Side-chain replacements in a minibinder against a putative PIN family toxin

The target is a putative toxin-antitoxin system toxin component of the PIN family.

Target sequence: MRLVIDTNLIFSLLLRKNKKLLDILFSEKVELYTPPHLFWELFKHKDRLLKFTNLEENELLDLLLAIFEHIEVISYRRIPKDYREMWFKKLEKCDPADFPFVLTTLVIEGKLWTGDLKLKKCLEENGIEVVITTEELLENLKFYDEHENAYMD

Starting binder sequence: MSDDEFSEEDLKEMIDFLKVQDQELYERLINLLDKLMKSKMKKKDELFKLARKFSIKVSVFLAEGKDPEEMKKVVKEMLDFLEKLYEKYQ

Folding the sequences together gives this model.
Amino acid sequence: MRLVIDTNLIFSLLLRKNKKLLDILFSEKVELYTPPHLFWELFKHKDRLLKFTNLEENELLDLLLAIFEHIEVISYRRIPKDYREMWFKKLEKCDPADFPFVLTTLVIEGKLWTGDLKLKKCLEENGIEVVITTEELLENLKFYDEHENAYMD
Amino acid sequence: MSDDEFSEEDLKEMIDFLKVQDQELYERLINLLDKLMKSKMKKKDELFKLARKFSIKVSVFLAEGKDPEEMKKVVKEMLDFLEKLYEKYQ
Repeated sequence: MRLVIDTNLIFSLLLRKNKKLLDILFSEKVELYTPPHLFWELFKHKDRLLKFTNLEENELLDLLLAIFEHIEVISYRRIPKDYREMWFKKLEKCDPADFPFVLTTLVIEGKLWTGDLKLKKCLEENGIEVVITTEELLENLKFYDEHENAYMD
Repeated sequence: MSDDEFSEEDLKEMIDFLKVQDQELYERLINLLDKLMKSKMKKKDELFKLARKFSIKVSVFLAEGKDPEEMKKVVKEMLDFLEKLYEKYQ
């Protein structure tokens, strides 16, 4: 499954050590993609990450390297200019900060992994149904069903 | 087409940008890349890959016509991070 991950999910993973998010992030069942904007957002907040995690700087560097190696960055050279401009105009009423992530999702023909219901609604009003929530993703990958398979199926 | 082919062009573009816009950052980047080429450190290939991934952001800024001063800030942050990783794994 091809997924574009948003900044808030990476922050949630790093700040709260969310095991479910970590299991999805490194699952062999998913291929993770991002526009380069994700990395810049993480760097802008690196001092906050150091302050609010229990990680030493060396441990945070190891984790960030592993995350950055695992996520493929989509180059704008892969995306024709007129295609980018057409989608930018179509999505002009949605939050412009989300555009690189939505564009990347359309290019890879994947799903946008986010909890942003405002974005989901805005995309649906434009005929775009690409959002997958963490709950839907866990159900699709059967992360919860491991225990249910032992009892029911 | 592979990501490595596109990211090599992006890396060259970042180098060319810095050569014109900020000689100090240019020299820091070239010095780091030279050290990586000559190094036998663990994670050498990963750091080269990461530098190429970071250069994609510069390519995006150039395509969007962003202010060169904002682009230099992005490159500086990425270079600071790469230098910390180099020191850690050397």

All structures and effects described here come from comparing computed models, and none has been measured.

The first candidate carries E46V+K73G, and the predicted verdict is a loss against the starting design, which serves as the initial reference. Glu46, in binder helix 3, lies against target Glu69, and valine keeps that contact while also reaching Leu65. In helix 4, glycine gives up the slight contact of Lys73 with target Trp40. Both new residues are less suited to a helix than those they replace, which may explain the loss, but their effects cannot be separated.

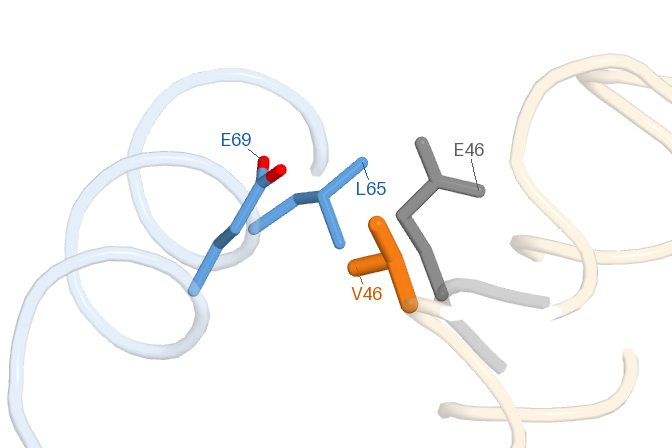
E46V beside target Leu65 and Glu69, with the old side chain in gray, the new one in orange and target residues in blue. These views use one predicted model apiece and draw its polar contacts as dashes; a bond that most other predictions lack is treated as absent in the text.

The predicted binding outcome for E46P, with the reference as the point of comparison, is a loss. Like valine, proline adds target Leu65 to the existing Glu69 contact, and binder Ser59 gains a hydrogen bond to target Arg77. These additions do not explain the result, although proline's constraint on the backbone may disturb helix 3.

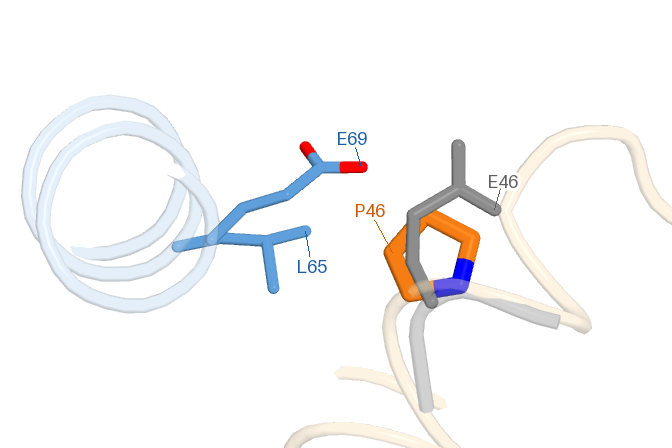
E46P with target Leu65 and Glu69.

Carrying K43M+E77F, the binder is predicted to interact with the target far more weakly than the reference does. Lys43, in a binder loop, only grazes target Leu65, whereas binder Glu77 in helix 4 rests against target Trp40 and forms a salt bridge with Lys46. Phenylalanine cannot make that bridge and needs more room. The candidate has no reliable modelled placement, however, so its contacts are unknown and neither replacement can be singled out.

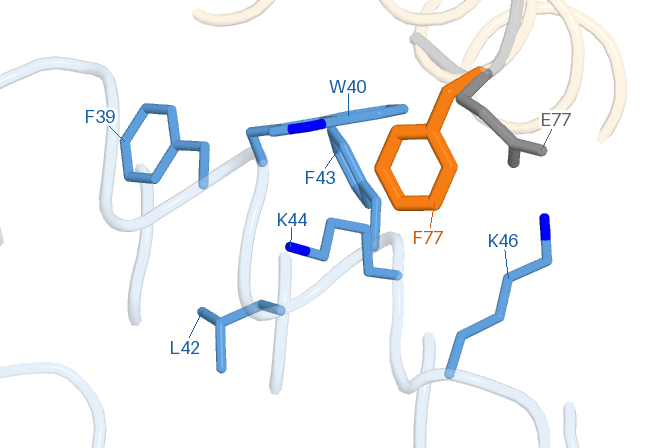
E77F laid onto the earlier design's pose, with target Phe39, Trp40, Leu42, Phe43, Lys44 and Lys46.

Our calculations indicate that F81Y disfavors complex formation with the target. Phe81 extends from binder helix 4 into a nonpolar patch formed by target Phe43, Leu61, Leu64 and Phe68. Tyrosine adds a hydroxyl group, which would be costly to bury there without a hydrogen-bonding partner. This remains an inference, since the candidate's position on the target is uncertain.

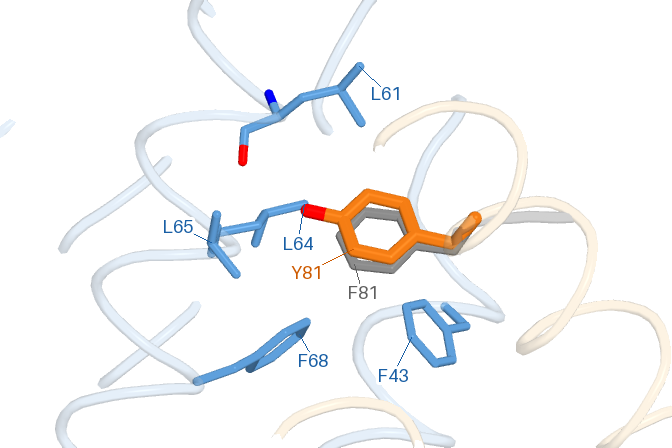
F81Y laid onto the earlier design's pose, with target Phe43, Leu61, Leu64, Leu65 and Phe68.

Consider K53V, which is predicted to worsen binding. Lys53, in binder helix 3, lies along target Val73 and donates hydrogen bonds to the backbone of Phe68 and Ile71. Valine touches target Pro36, Phe39, Phe68 and Val73 but cannot make those bonds, and binder Phe81 loses contact with target Leu64 and Phe68. Added nonpolar contact apparently does not compensate for losing an amine that reaches the target backbone.

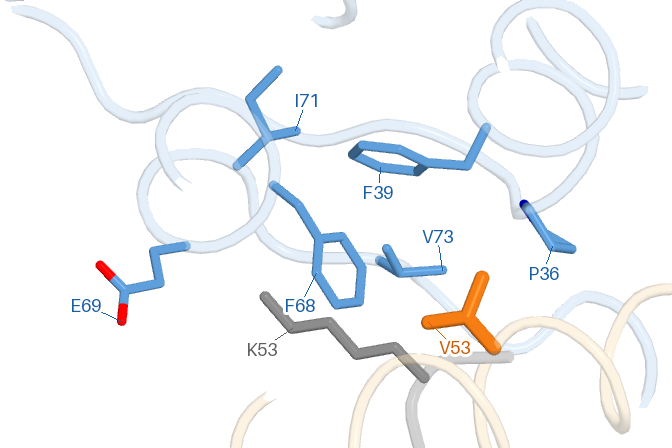
K53V with target Pro36, Phe39, Phe68, Glu69, Ile71 and Val73.

For M78Q, the computed verdict is a large gain, and this candidate becomes the reference. Methionine and glutamine at this helix 4 position both lie against target Phe43, so the local contact does not explain the improvement. Elsewhere, binder Phe61 gains target Pro36 and His37, and binder Phe6 gains Ser75, while binder Ile56 leaves Pro36 and Val73, and binder Asp10 loses its hydrogen bond to Ser75. The more polar side chain may favor a somewhat different seating of the binder.

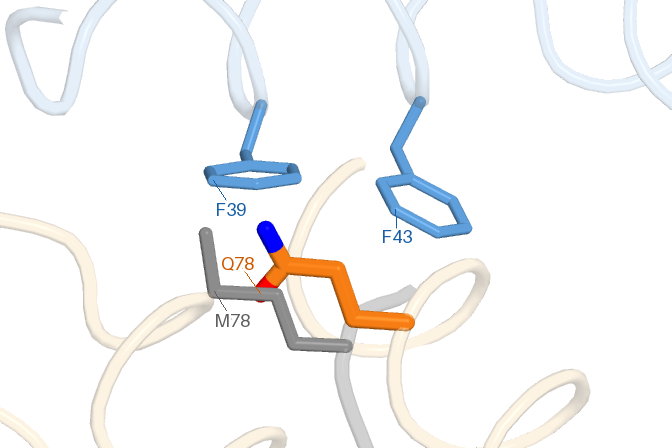
M78Q with target Phe39 and Phe43.

Measured against this reference only by computation, the binding outcome for E64R is a large loss. Glu64, in binder helix 3, contacts target His37 and forms a hydrogen bond with it. Arginine is longer, reverses the charge and cannot accept a hydrogen bond through its side chain, so it probably suits the histidine poorly. No dependable arrangement of the complex emerges to confirm this.

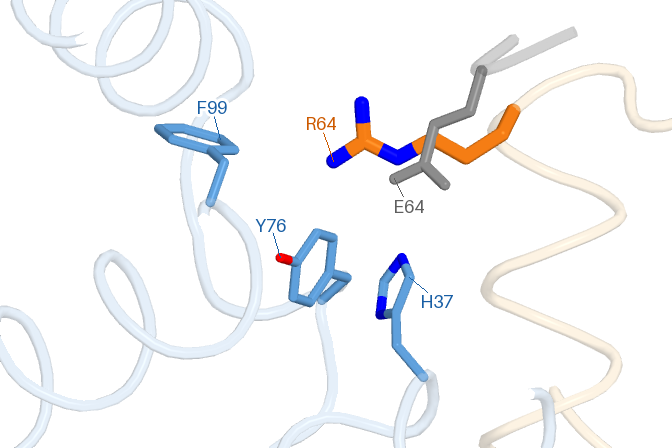
E64R laid onto the earlier design's pose, with target His37, Tyr76 and Phe99.

With F61M, the binder's predicted interaction with the target is far weaker than that of the reference. Phe61 in binder helix 3 meets the rings of target Pro36, His37 and Trp40, whereas methionine makes no lasting contact. Binder Glu64 also loses target His37, and binder Lys66 loses Trp40. New contacts farther away, including a salt bridge from binder Lys49 to target Glu69, do not compensate. A flat, rigid ring seems to hold this part of the interface together.

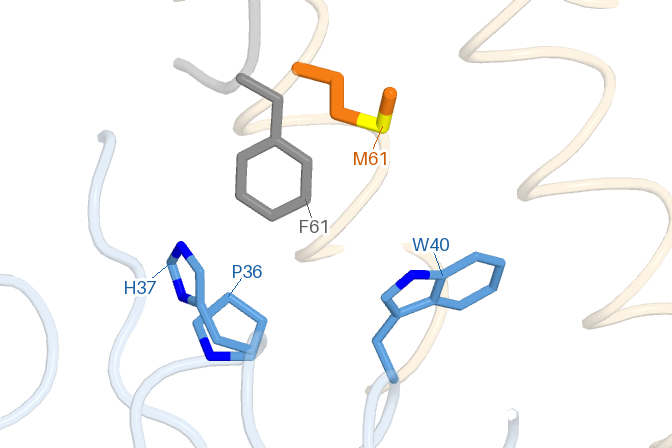
F61M with target Pro36, His37 and Trp40.

The calculations indicate that I56L+K57Y strongly disfavors complex formation. In binder helix 3, Leu56 reaches target Val73, where isoleucine only brushes Trp40, and Tyr57 adds Trp40 to the Pro36 contact made by lysine. Meanwhile, binder Phe61 loses target Pro36, and binder Lys53 loses a hydrogen bond to the backbone of target Glu69. The tyrosine ring may crowd its neighbors, but this candidate does not separate the two replacements.

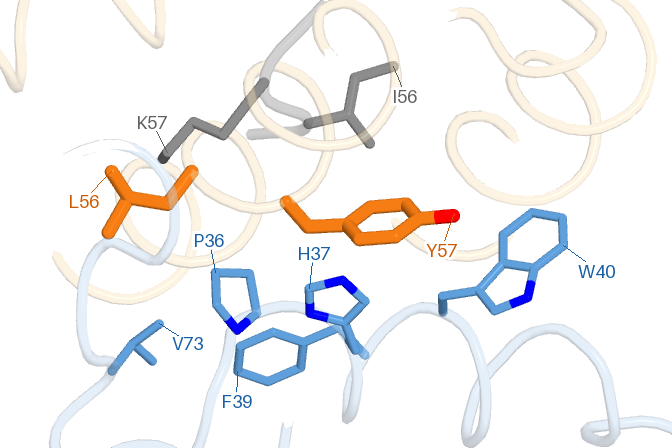
I56L+K57Y with target Pro36, His37, Phe39, Trp40 and Val73, the old binder laid onto the new pose.

Consider K57M, which is expected to improve binding and becomes the reference. Lysine touches only target Pro36, while methionine also reaches Phe39 and Trp40, and binder Ile56 regains Pro36 and Val73. A flexible, uncharged chain plausibly fits this nonpolar surface better than a charged one. The Phe61 contact and Lys53 hydrogen bond lost in the preceding candidate are lost here too, so their absence alone does not explain that result.

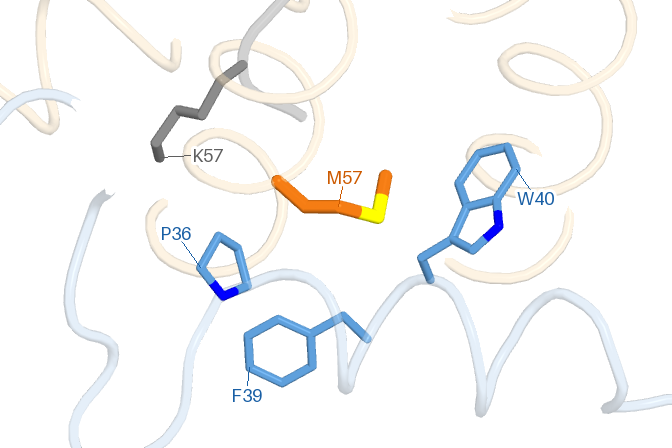
K57M with target Pro36, Phe39 and Trp40, the old binder laid onto the new pose.

For V60D+E77S, the predicted verdict is a gain, and both replacements pass into the reference. Val60 in binder helix 3 touches target Pro36 and Tyr76. Aspartate keeps these contacts and adds hydrogen bonds to target Ser75 and the Tyr76 backbone, along with a salt bridge to Arg77. In helix 4, Ser77 gives up the glutamate's salt bridge to target Lys46, but removes a negative charge near target Asp47 and forms a hydrogen bond with the backbone of target Phe43. Both changes are chemically plausible contributors, and neither is tested alone.

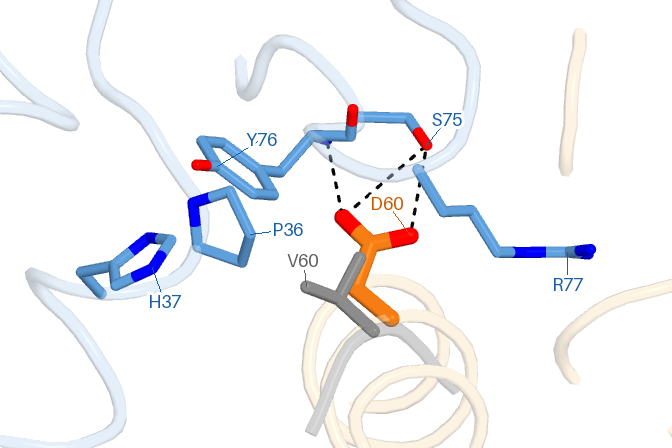
V60D with target Pro36, His37, Ser75, Tyr76 and Arg77.

The computed binding outcome for E46A, relative to the reference, is essentially unchanged, and the replacement is not kept. Binder Glu46 now touches target Leu65 and Glu69, placing two negative charges close together. Alanine removes that repulsion but loses the Leu65 contact, and the effects may cancel. Because alanine suits helices, this tolerance fits a backbone explanation for the earlier candidates with valine and proline.

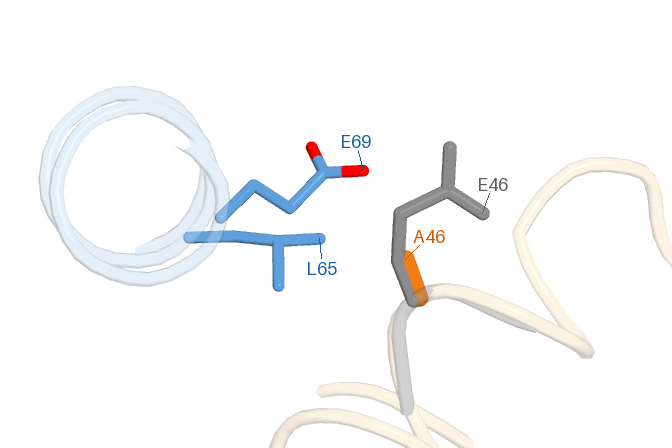
E46A with target Leu65 and Glu69.

Carrying M57F, the binder forms a predicted interaction far weaker than that of the reference. Methionine spans target Pro36, Phe39 and Trp40, but phenylalanine retains only Trp40. Binder Phe61 also loses target Pro36, and binder Met71 loses Trp40. Together with the candidate containing Tyr57, this suggests that the site accommodates a flexible nonpolar chain more readily than a rigid ring.

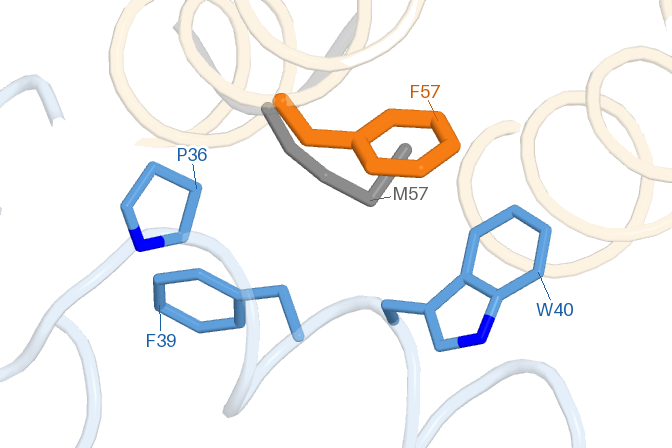
M57F with target Pro36, Phe39 and Trp40.

Our calculations indicate that E9L is about neutral toward complex formation, so the reference stands. Glu9 in binder helix 1 forms a salt bridge with target Arg78, while leucine has no persistent partner on the target. The bridge may be dispensable because binder Asp10 also pairs with Arg78 in the reference.

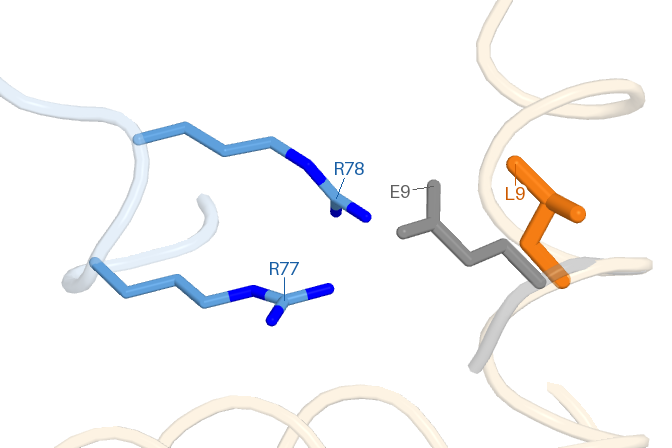
E9L with target Arg77 and Arg78.

Consider A63D, which is predicted to leave binding much as it is and is not retained. Both alanine and aspartate at this helix 3 position touch target Arg77, but the new charge forms no salt bridge. That arginine already pairs with binder Asp10, Glu13 and Asp60, so another acid may have little to add.

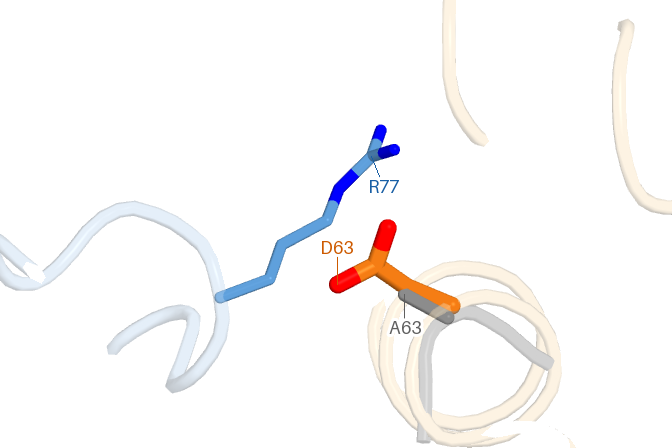
A63D with target Arg77.

For K49R+A63D, the predicted verdict is neutral, and the reference is unchanged. Lys49 in binder helix 3 has no stable target contact, whereas arginine forms a salt bridge with target Glu69, and the close approach of binder Glu46 to that same acid disappears. Asp63 again simply touches target Arg77. Since A63D alone is neutral, the new bridge appears to contribute little, perhaps because it competes with water.

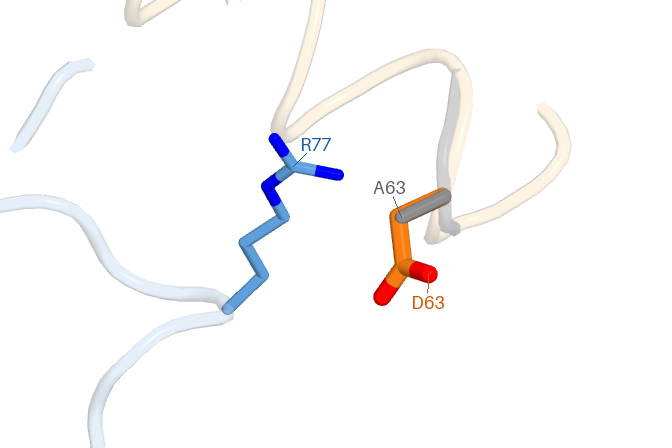
A63D, from the K49R+A63D candidate, with target Arg77.

The best design overall carries K57M+V60D+E77S+M78Q. It is predicted to bind far better than the starting design, and its interface is modelled with confidence.

Final binder sequence: MSDDEFSEEDLKEMIDFLKVQDQELYERLINLLDKLMKSKMKKKDELFKLARKFSIMVSDFLAEGKDPEEMKKVVKSQLDFLEKLYEKYQ

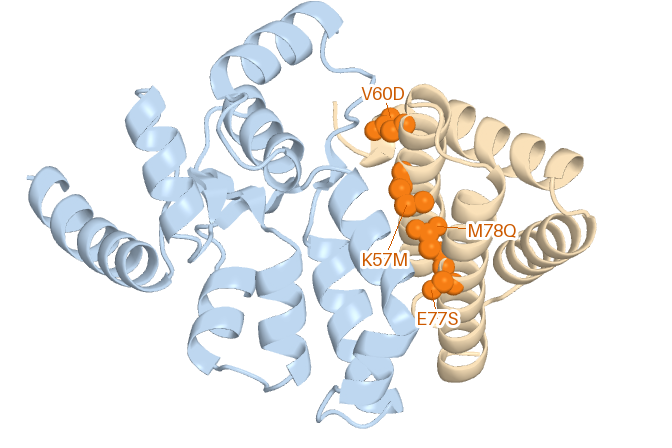
The whole final complex, with the target in pale blue, the binder in pale orange and the side chains that differ from the start as orange spheres.

The predictions favor a binder whose helices 3 and 4 cover the target's nonpolar surface with closely fitted side chains. Target Pro36, His37, Phe39 and Trp40 are best served by a flexible methionine at binder position 57 beside an aromatic ring at 61. The patch around target Phe43, Leu61, Leu64 and Phe68 prefers phenylalanine to tyrosine at binder position 81, while glutamine is favored over methionine at 78, for reasons the contacts leave unclear.

Around this core, the models favor polar groups with specific partners: binder Lys53 reaching the target backbone at Phe68, Glu69 and Ile71, and glutamate at binder position 64, which bonds to target His37 in an earlier reference. Binder Asp60, facing target Ser75, Tyr76 and Arg77, and the small Ser77, beside target Phe43, are supported as a pair. Charge changes at binder positions 9, 46 and 63, and an added salt bridge from 49, make little predicted difference. The replacements to avoid, on these predictions, are an aromatic ring at 57, loss of the ring at 61, a hydroxyl on the ring at 81, valine at 53, arginine at 64 and proline at 46.